# Reading a Nanobody Interface One Replacement at a Time

The target was a prealbumin-like fold domain-containing protein from Bacillaceae, and the binder was a nanobody. The surface it covered was built mainly from target strands: Gly54 and Thr55, Ile74 to Val77, and Val84 to Asn90. Loop residues around them, including Ala14, Glu17, Lys68, Leu70 and Glu72, completed the site. Two features stood out: many glutamates, and greasy patches between them formed by Leu70, Ile74 and Val86.

Target: EKVTGQFEIVKVDAEDETKVLSDAEFEVYKDGKKVDTLRTDKTGKVISQKLEPGTYTLKETKAPQGYKLLKEEIEVVVEADKVVEVQIENAKEL

Starting binder: QVQLVESGGGLVQAGGSLRLSCAASRSIFRIDRMGWYRQAPGKQRELVADITIDGSTNYADSVKGRFTIARDNAKNTAYLQMNSLKPEDTAVYYCNAVREGESRIRLWGQGTQVTVSS

Residues are numbered sequentially along each chain, not by an antibody scheme. All structures and outcomes here were computed, and no experiment has tested them.

In the starting design, the third binding loop (CDR3) did most of the work. Binder Arg104 and Arg106 faced target glutamates and paired through their backbones with the strand at Gln87 and Glu89, while binder Ile105 and Leu107 covered greasy target residues. Each candidate below was compared with the incumbent, the best design so far. Pause at each heading and guess the outcome.

## R104E

Note: R104E was expected to weaken the complex with the target severely, so the starting design remained the incumbent. Arg104, in CDR3, had formed a salt bridge with target Glu89, a side-chain hydrogen bond to the backbone of Ala14, and a backbone pairing with Glu89. The candidate gave no dependable placement from which to read new contacts. A likely reason is charge: glutamate would put a negative group opposite the negative Glu89.

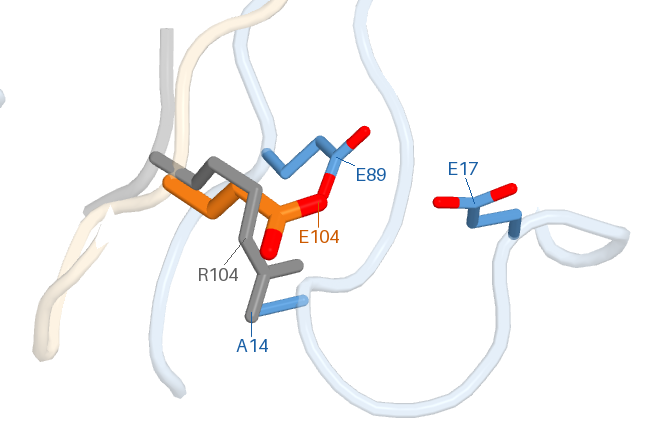
Close-up of R104E laid onto the earlier design's pose, with the old side chain in gray, the new one in orange, and target Ala14, Glu17 and Glu89 in blue. These views use one predicted model apiece and draw its polar contacts as dashes; some don't hold up in repeat predictions, and the text doesn't count them.

## D32S

Should D32S be made, recognition of the target was predicted to improve, and the candidate became the incumbent. Residue 32, in CDR1, had no steady target contact either before or after. Elsewhere, binder Val2 gained packing against target Glu79 and Arg99 gained a hydrogen bond to the backbone of Glu73, while Gln3 lost its bond to Glu79. These contacts do not directly explain the gain. Removing a negative charge from a binder that faces an acidic surface may have helped.

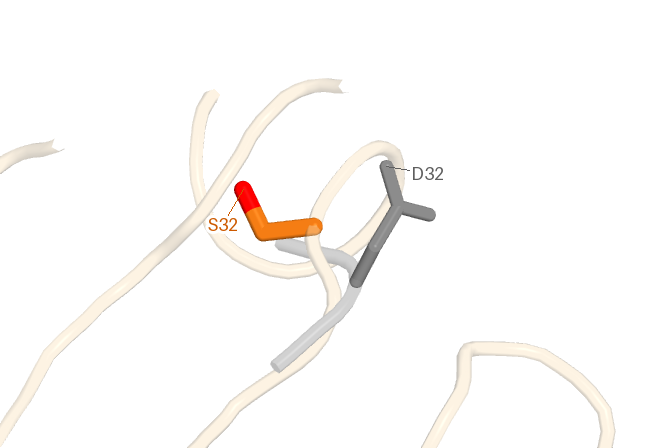
Close-up of D32S, where no target residue is close enough to be drawn.

## R106K

Against the target, the R106K variant was predicted to perform on par with the incumbent, which was kept. Arg106, in CDR3, paired through its backbone with target Gln87, packed against that residue, and formed a salt bridge with Glu89. Lysine kept all of this and added a salt bridge with Glu17. Both side chains are long and positively charged, which probably explains the even result.

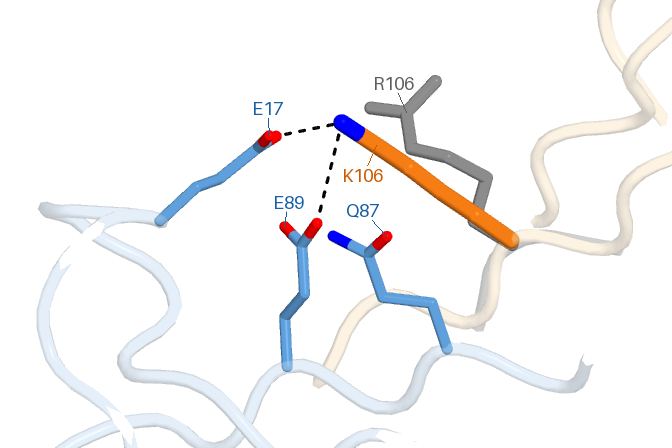
Close-up of R106K with target Glu17, Gln87 and Glu89.

## S27T

If you made S27T in this binder, predicted binding stayed put, and the incumbent stood. Ser27, in CDR1, had a hydrogen bond to target Glu75. Threonine was left with only a marginal contact there. The lost bond apparently carried little weight, as this was a small change between two similar polar side chains at the edge of the interface.

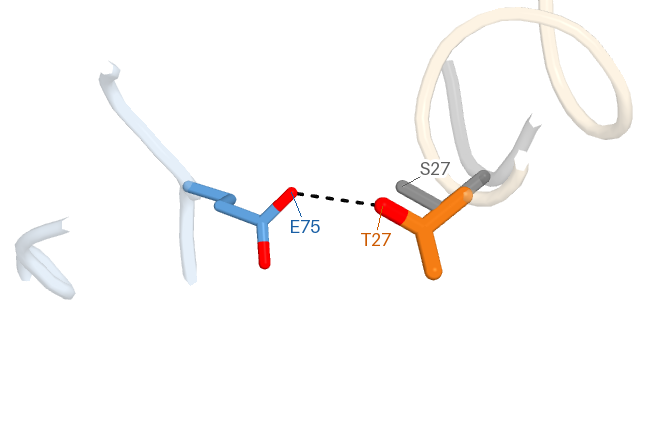
Close-up of S27T with target Glu75.

## E102I

Note: E102I was expected to weaken the complex with the target, and the incumbent was retained. Glu102, in CDR3, had packed against target Lys68 and formed a salt bridge with it. Isoleucine still packed there but, having no charge, could not keep the salt bridge. The neighboring binder Ser103 also lost its hydrogen bond to the backbone of Ala91. Losing the charge pairing is the plainest explanation.

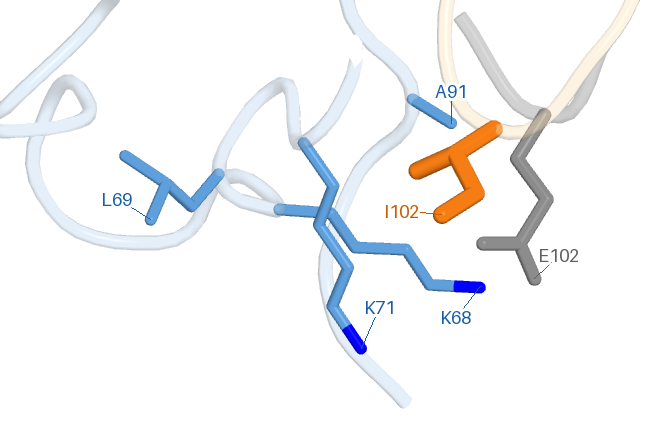
Close-up of E102I with target Lys68, Leu69, Lys71 and Ala91.

## R106K + L107W

Should R106K and L107W be made together, recognition of the target was predicted to deteriorate sharply, so the incumbent stayed. Before the change, Arg106 held Gln87 and Glu89, and Leu107 packed against Val86. Afterwards, neither position could be placed with any certainty. R106K alone had been neutral, so the trouble came either from tryptophan or from the combination. This candidate could not say which, and the contacts offered no explanation.

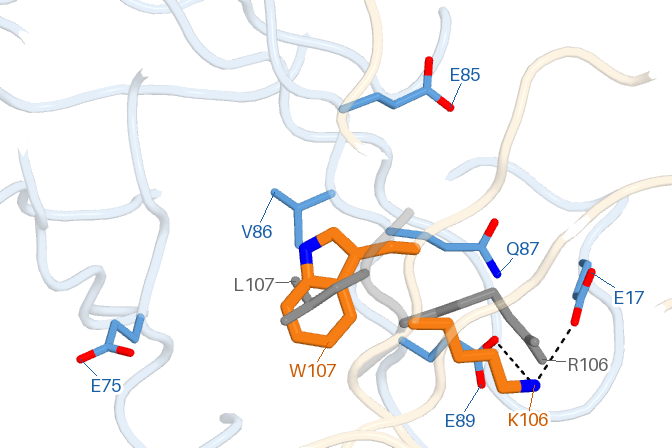
Close-up of R106K and L107W with target Glu17, Glu75, Glu85, Val86, Gln87 and Glu89.

## R99N

Against the target, the R99N variant was predicted to perform far worse than the incumbent, which was kept. Arg99, in CDR3, had packed against target Glu72 and made a side-chain hydrogen bond to the backbone of Glu73. No trustworthy contacts could be read for asparagine. Its much smaller side chain probably offered too little surface to cover Glu72.

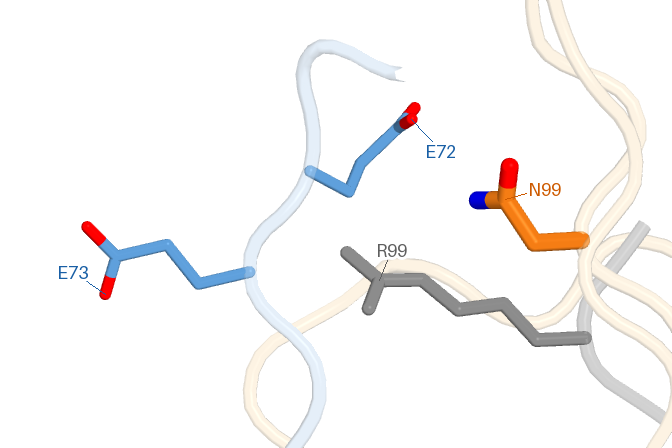
Close-up of R99N with target Glu72 and Glu73.

## I28T + E102R

If you made I28T and E102R in this binder, predicted binding went down steeply, and the incumbent remained. Ile28, in CDR1, had only a fringe contact with target Glu75, whereas Glu102 held Lys68 by a salt bridge. The candidate's pose was too uncertain to interpret. Arginine at 102 would set positive charge against the positive Lys68, a plausible cause, but the two replacements were not separated.

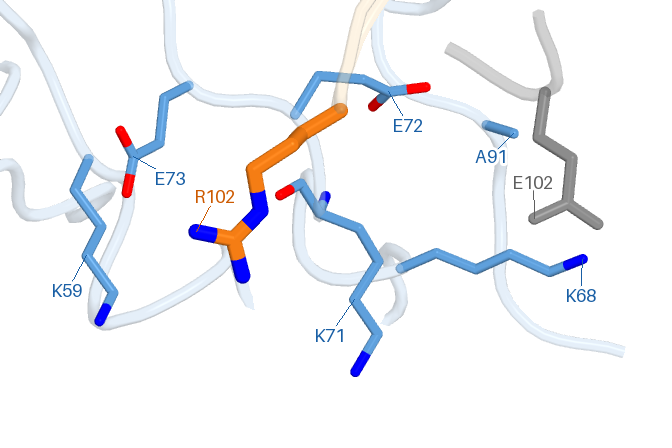
Close-up of E102R laid onto the earlier design's pose, with target Lys59, Lys68, Lys71, Glu72, Glu73 and Ala91.

## L107W

Note: L107W was expected to strengthen the complex with the target, and it became the incumbent, carrying D32S with it. Leu107, in CDR3, had packed against target Val86. Tryptophan kept that packing and added a side-chain hydrogen bond to the backbone of Glu75. Binder Arg99 also gained a salt bridge with Glu72, while Arg106 lost its packing on Gln87 and Trp108 its packing on Glu85. Tryptophan probably helped because it is both large and greasy yet can also form a hydrogen bond.

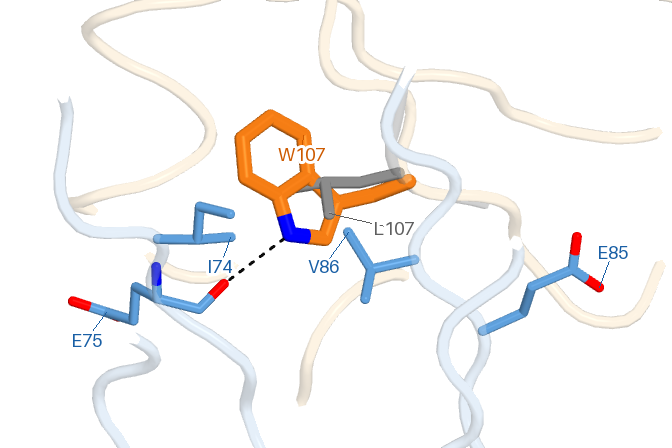
Close-up of L107W with target Ile74, Glu75, Glu85 and Val86.

## R104H

Should R104H be made, recognition of the target was predicted to deteriorate greatly, and the incumbent stood. Histidine kept the backbone pairing with target Glu89 and the packing against it, but the salt bridge was gone. Histidine is shorter than arginine and mostly uncharged at neutral pH, so the missing charge pairing is the likely cause.

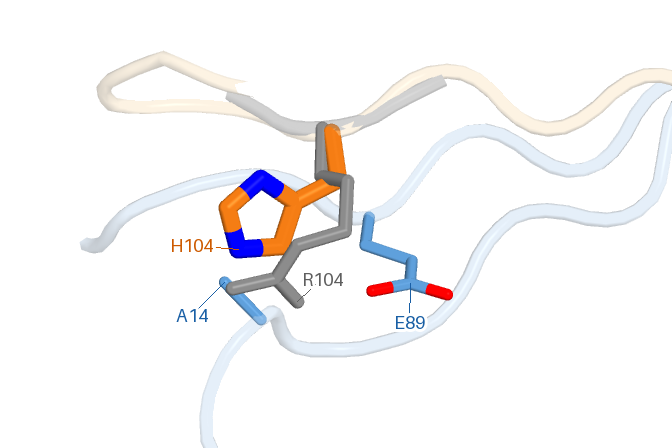
Close-up of R104H with target Ala14 and Glu89.

## E102D + R104D

Against the target, the E102D and R104D variant was predicted to perform far worse than the incumbent, which was retained. Glu102 had its salt bridge with target Lys68, and Arg104 had its own with Glu89. Neither aspartate could be placed reliably. Asp104 would set negative charge against Glu89, consistent with the severe loss seen for R104E alone. What E102D contributed remains unknown.

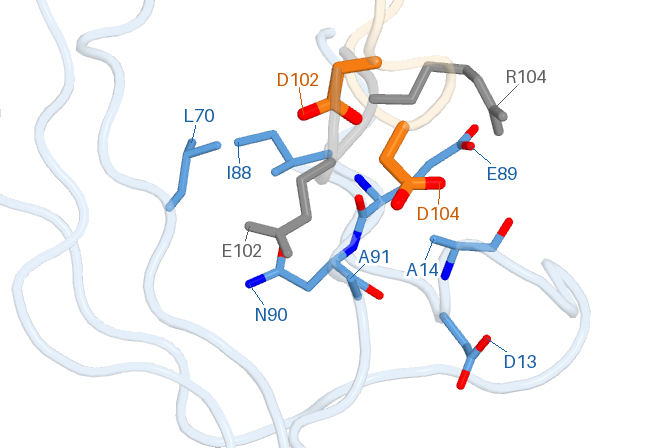
Close-up of R104D and E102D laid onto the earlier design's pose, with target Asp13, Ala14, Leu70, Ile88, Glu89, Asn90 and Ala91.

## I105M

If you made I105M in this binder, predicted binding went down by a large margin, and the incumbent was kept. Ile105, in CDR3, had packed against target Leu70 and Ile74. Methionine is greasy too, yet no firm placement emerged. The contacts do not show why. Methionine's floppier side chain may have suited this greasy spot less well.

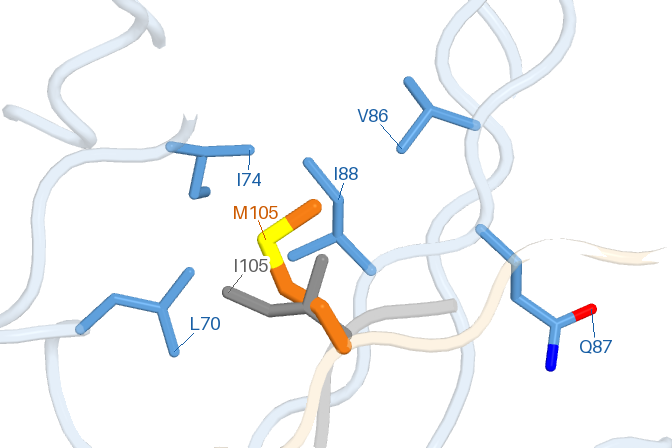
Close-up of I105M with target Leu70, Ile74, Val86, Gln87 and Ile88.

## R106N

Note: R106N was expected to weaken the complex with the target severely, so the incumbent stayed. Arg106 had paired through its backbone with target Gln87 and formed a salt bridge with Glu89. Asparagine's contacts could not be settled. It is short and uncharged, so it cannot form that salt bridge, whereas lysine, which can, had been neutral when tried alone.

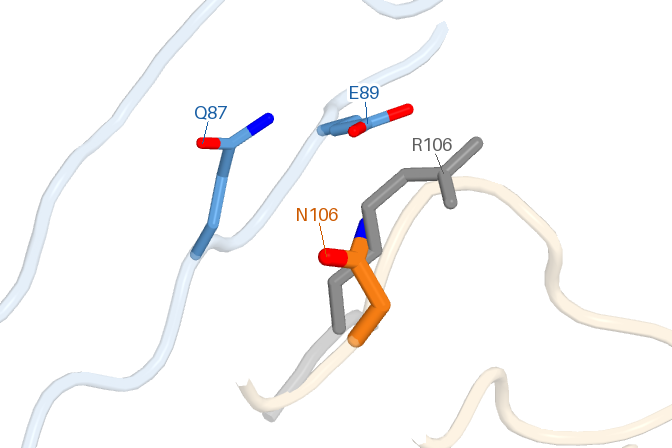
Close-up of R106N laid onto the earlier design's pose, with target Gln87 and Glu89.

## E102L + S103T

Should E102L and S103T be made together, recognition of the target was predicted to deteriorate heavily, and the incumbent remained. Leu102 lost the salt bridge with target Lys68 and kept only a glancing contact with Ala91. Thr103 packed against Leu70 but lost serine's hydrogen bond to the backbone of Ala91, and binder Ile105 lost its packing on Leu70. The missing charge at 102 probably contributed, though the pair cannot be untangled.

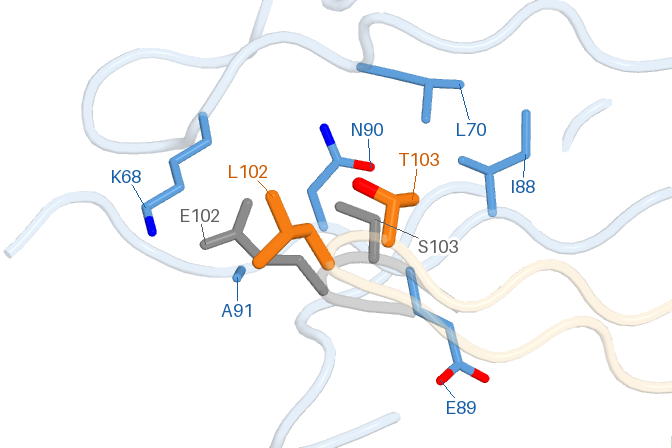
Close-up of S103T and E102L with target Lys68, Leu70, Ile88, Glu89, Asn90 and Ala91.

## S27T + R99W

Against the target, the S27T and R99W variant was predicted to perform better than the incumbent, and it took over that role. Thr27 kept the hydrogen bond to target Glu75 and added packing against it. Trp99 gave up arginine's salt bridge with Glu72 but still packed on that residue. Tryptophan's broad surface may have made up for the lost charge. S27T alone had been neutral in an earlier incumbent, but R99W was never tested alone, so the credit stays shared.

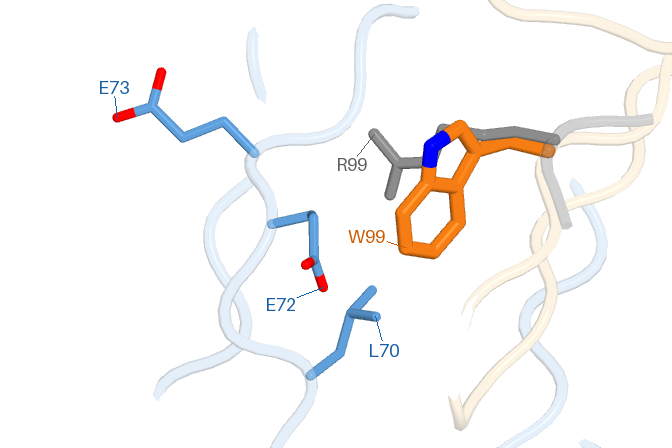
Close-up of R99W with target Leu70, Glu72 and Glu73.

## R104Y

If you made R104Y in this binder, predicted binding went down drastically, and the incumbent stood. Arg104 again had its salt bridge with target Glu89 and its side-chain hydrogen bond to the backbone of Ala14. Tyrosine yielded no dependable pose. It is large and polar but uncharged at neutral pH, so it could not replace the salt bridge.

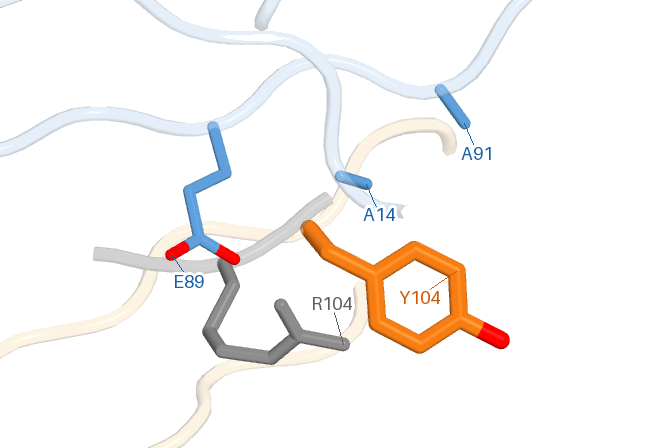
Close-up of R104Y with target Ala14, Glu89 and Ala91.

## E102S

Note: E102S was expected to leave the complex with the target unchanged, so the incumbent was kept. The salt bridge with target Lys68 disappeared. In its place, Ser102 packed against Lys71, made a side-chain hydrogen bond to that residue's backbone, and formed hydrogen bonds to Glu72, one of them from its own backbone. Binder Ser103 exchanged its bond to the backbone of Ala91 for contacts with Asn90, Ile105 gained packing on Ile88, and Arg104 lost its bond to Ala14. New polar contacts seem to have offset the lost charge pairing.

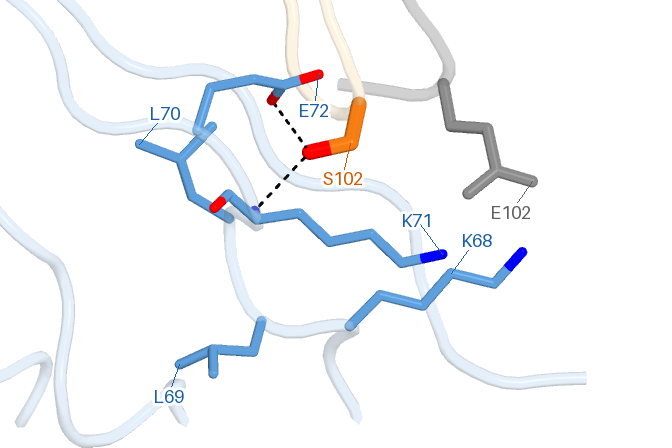
Close-up of E102S with target Lys68, Leu69, Leu70, Lys71 and Glu72.

## The design that remained

The overall best design carried S27T, D32S, R99W and L107W, and was predicted to bind far better than the starting design.

Final binder: QVQLVESGGGLVQAGGSLRLSCAASRTIFRISRMGWYRQAPGKQRELVADITIDGSTNYADSVKGRFTIARDNAKNTAYLQMNSLKPEDTAVYYCNAVWEGESRIRWWGQGTQVTVSS

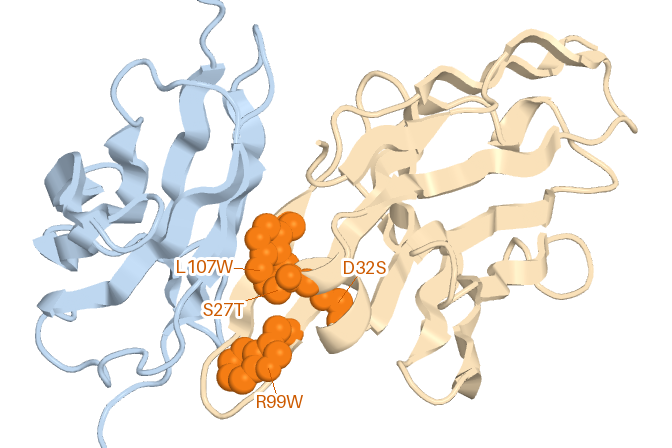
The whole final complex, with the target in pale blue, the binder in pale orange, and the side chains that differ from the start as orange spheres.

## What this target wants from a binder

The predictions favor a CDR3 that answers the target's glutamates with positive charge and its greasy patches with well-fitted bulk. Position 104 was the strictest: arginine, facing Glu89, was favored over glutamate, histidine and tyrosine, and the pair containing aspartate also failed badly. Position 106 favored a long, positive side chain. Lysine matched arginine alone but did badly alongside Trp107, so arginine is the safer choice there.

Between them, position 105 favored isoleucine against Leu70 and Ile74, and even methionine was predicted to cost a great deal. Position 107 favored tryptophan, which covered Val86 and reached Glu75. Position 99 seems to want a broad side chain over Glu72: asparagine fared badly, while tryptophan did well in company with S27T.

Position 102, near Lys68, accepted glutamate or serine but not isoleucine. Leucine and arginine appeared only in pairs that did poorly, so the case against them is less certain. At the edge, serine was favored over aspartate at 32, and threonine was acceptable at 27.

Above all, the predictions advise against placing negative charge opposite Glu89, and against assuming that replacements that are harmless or helpful alone will remain so together.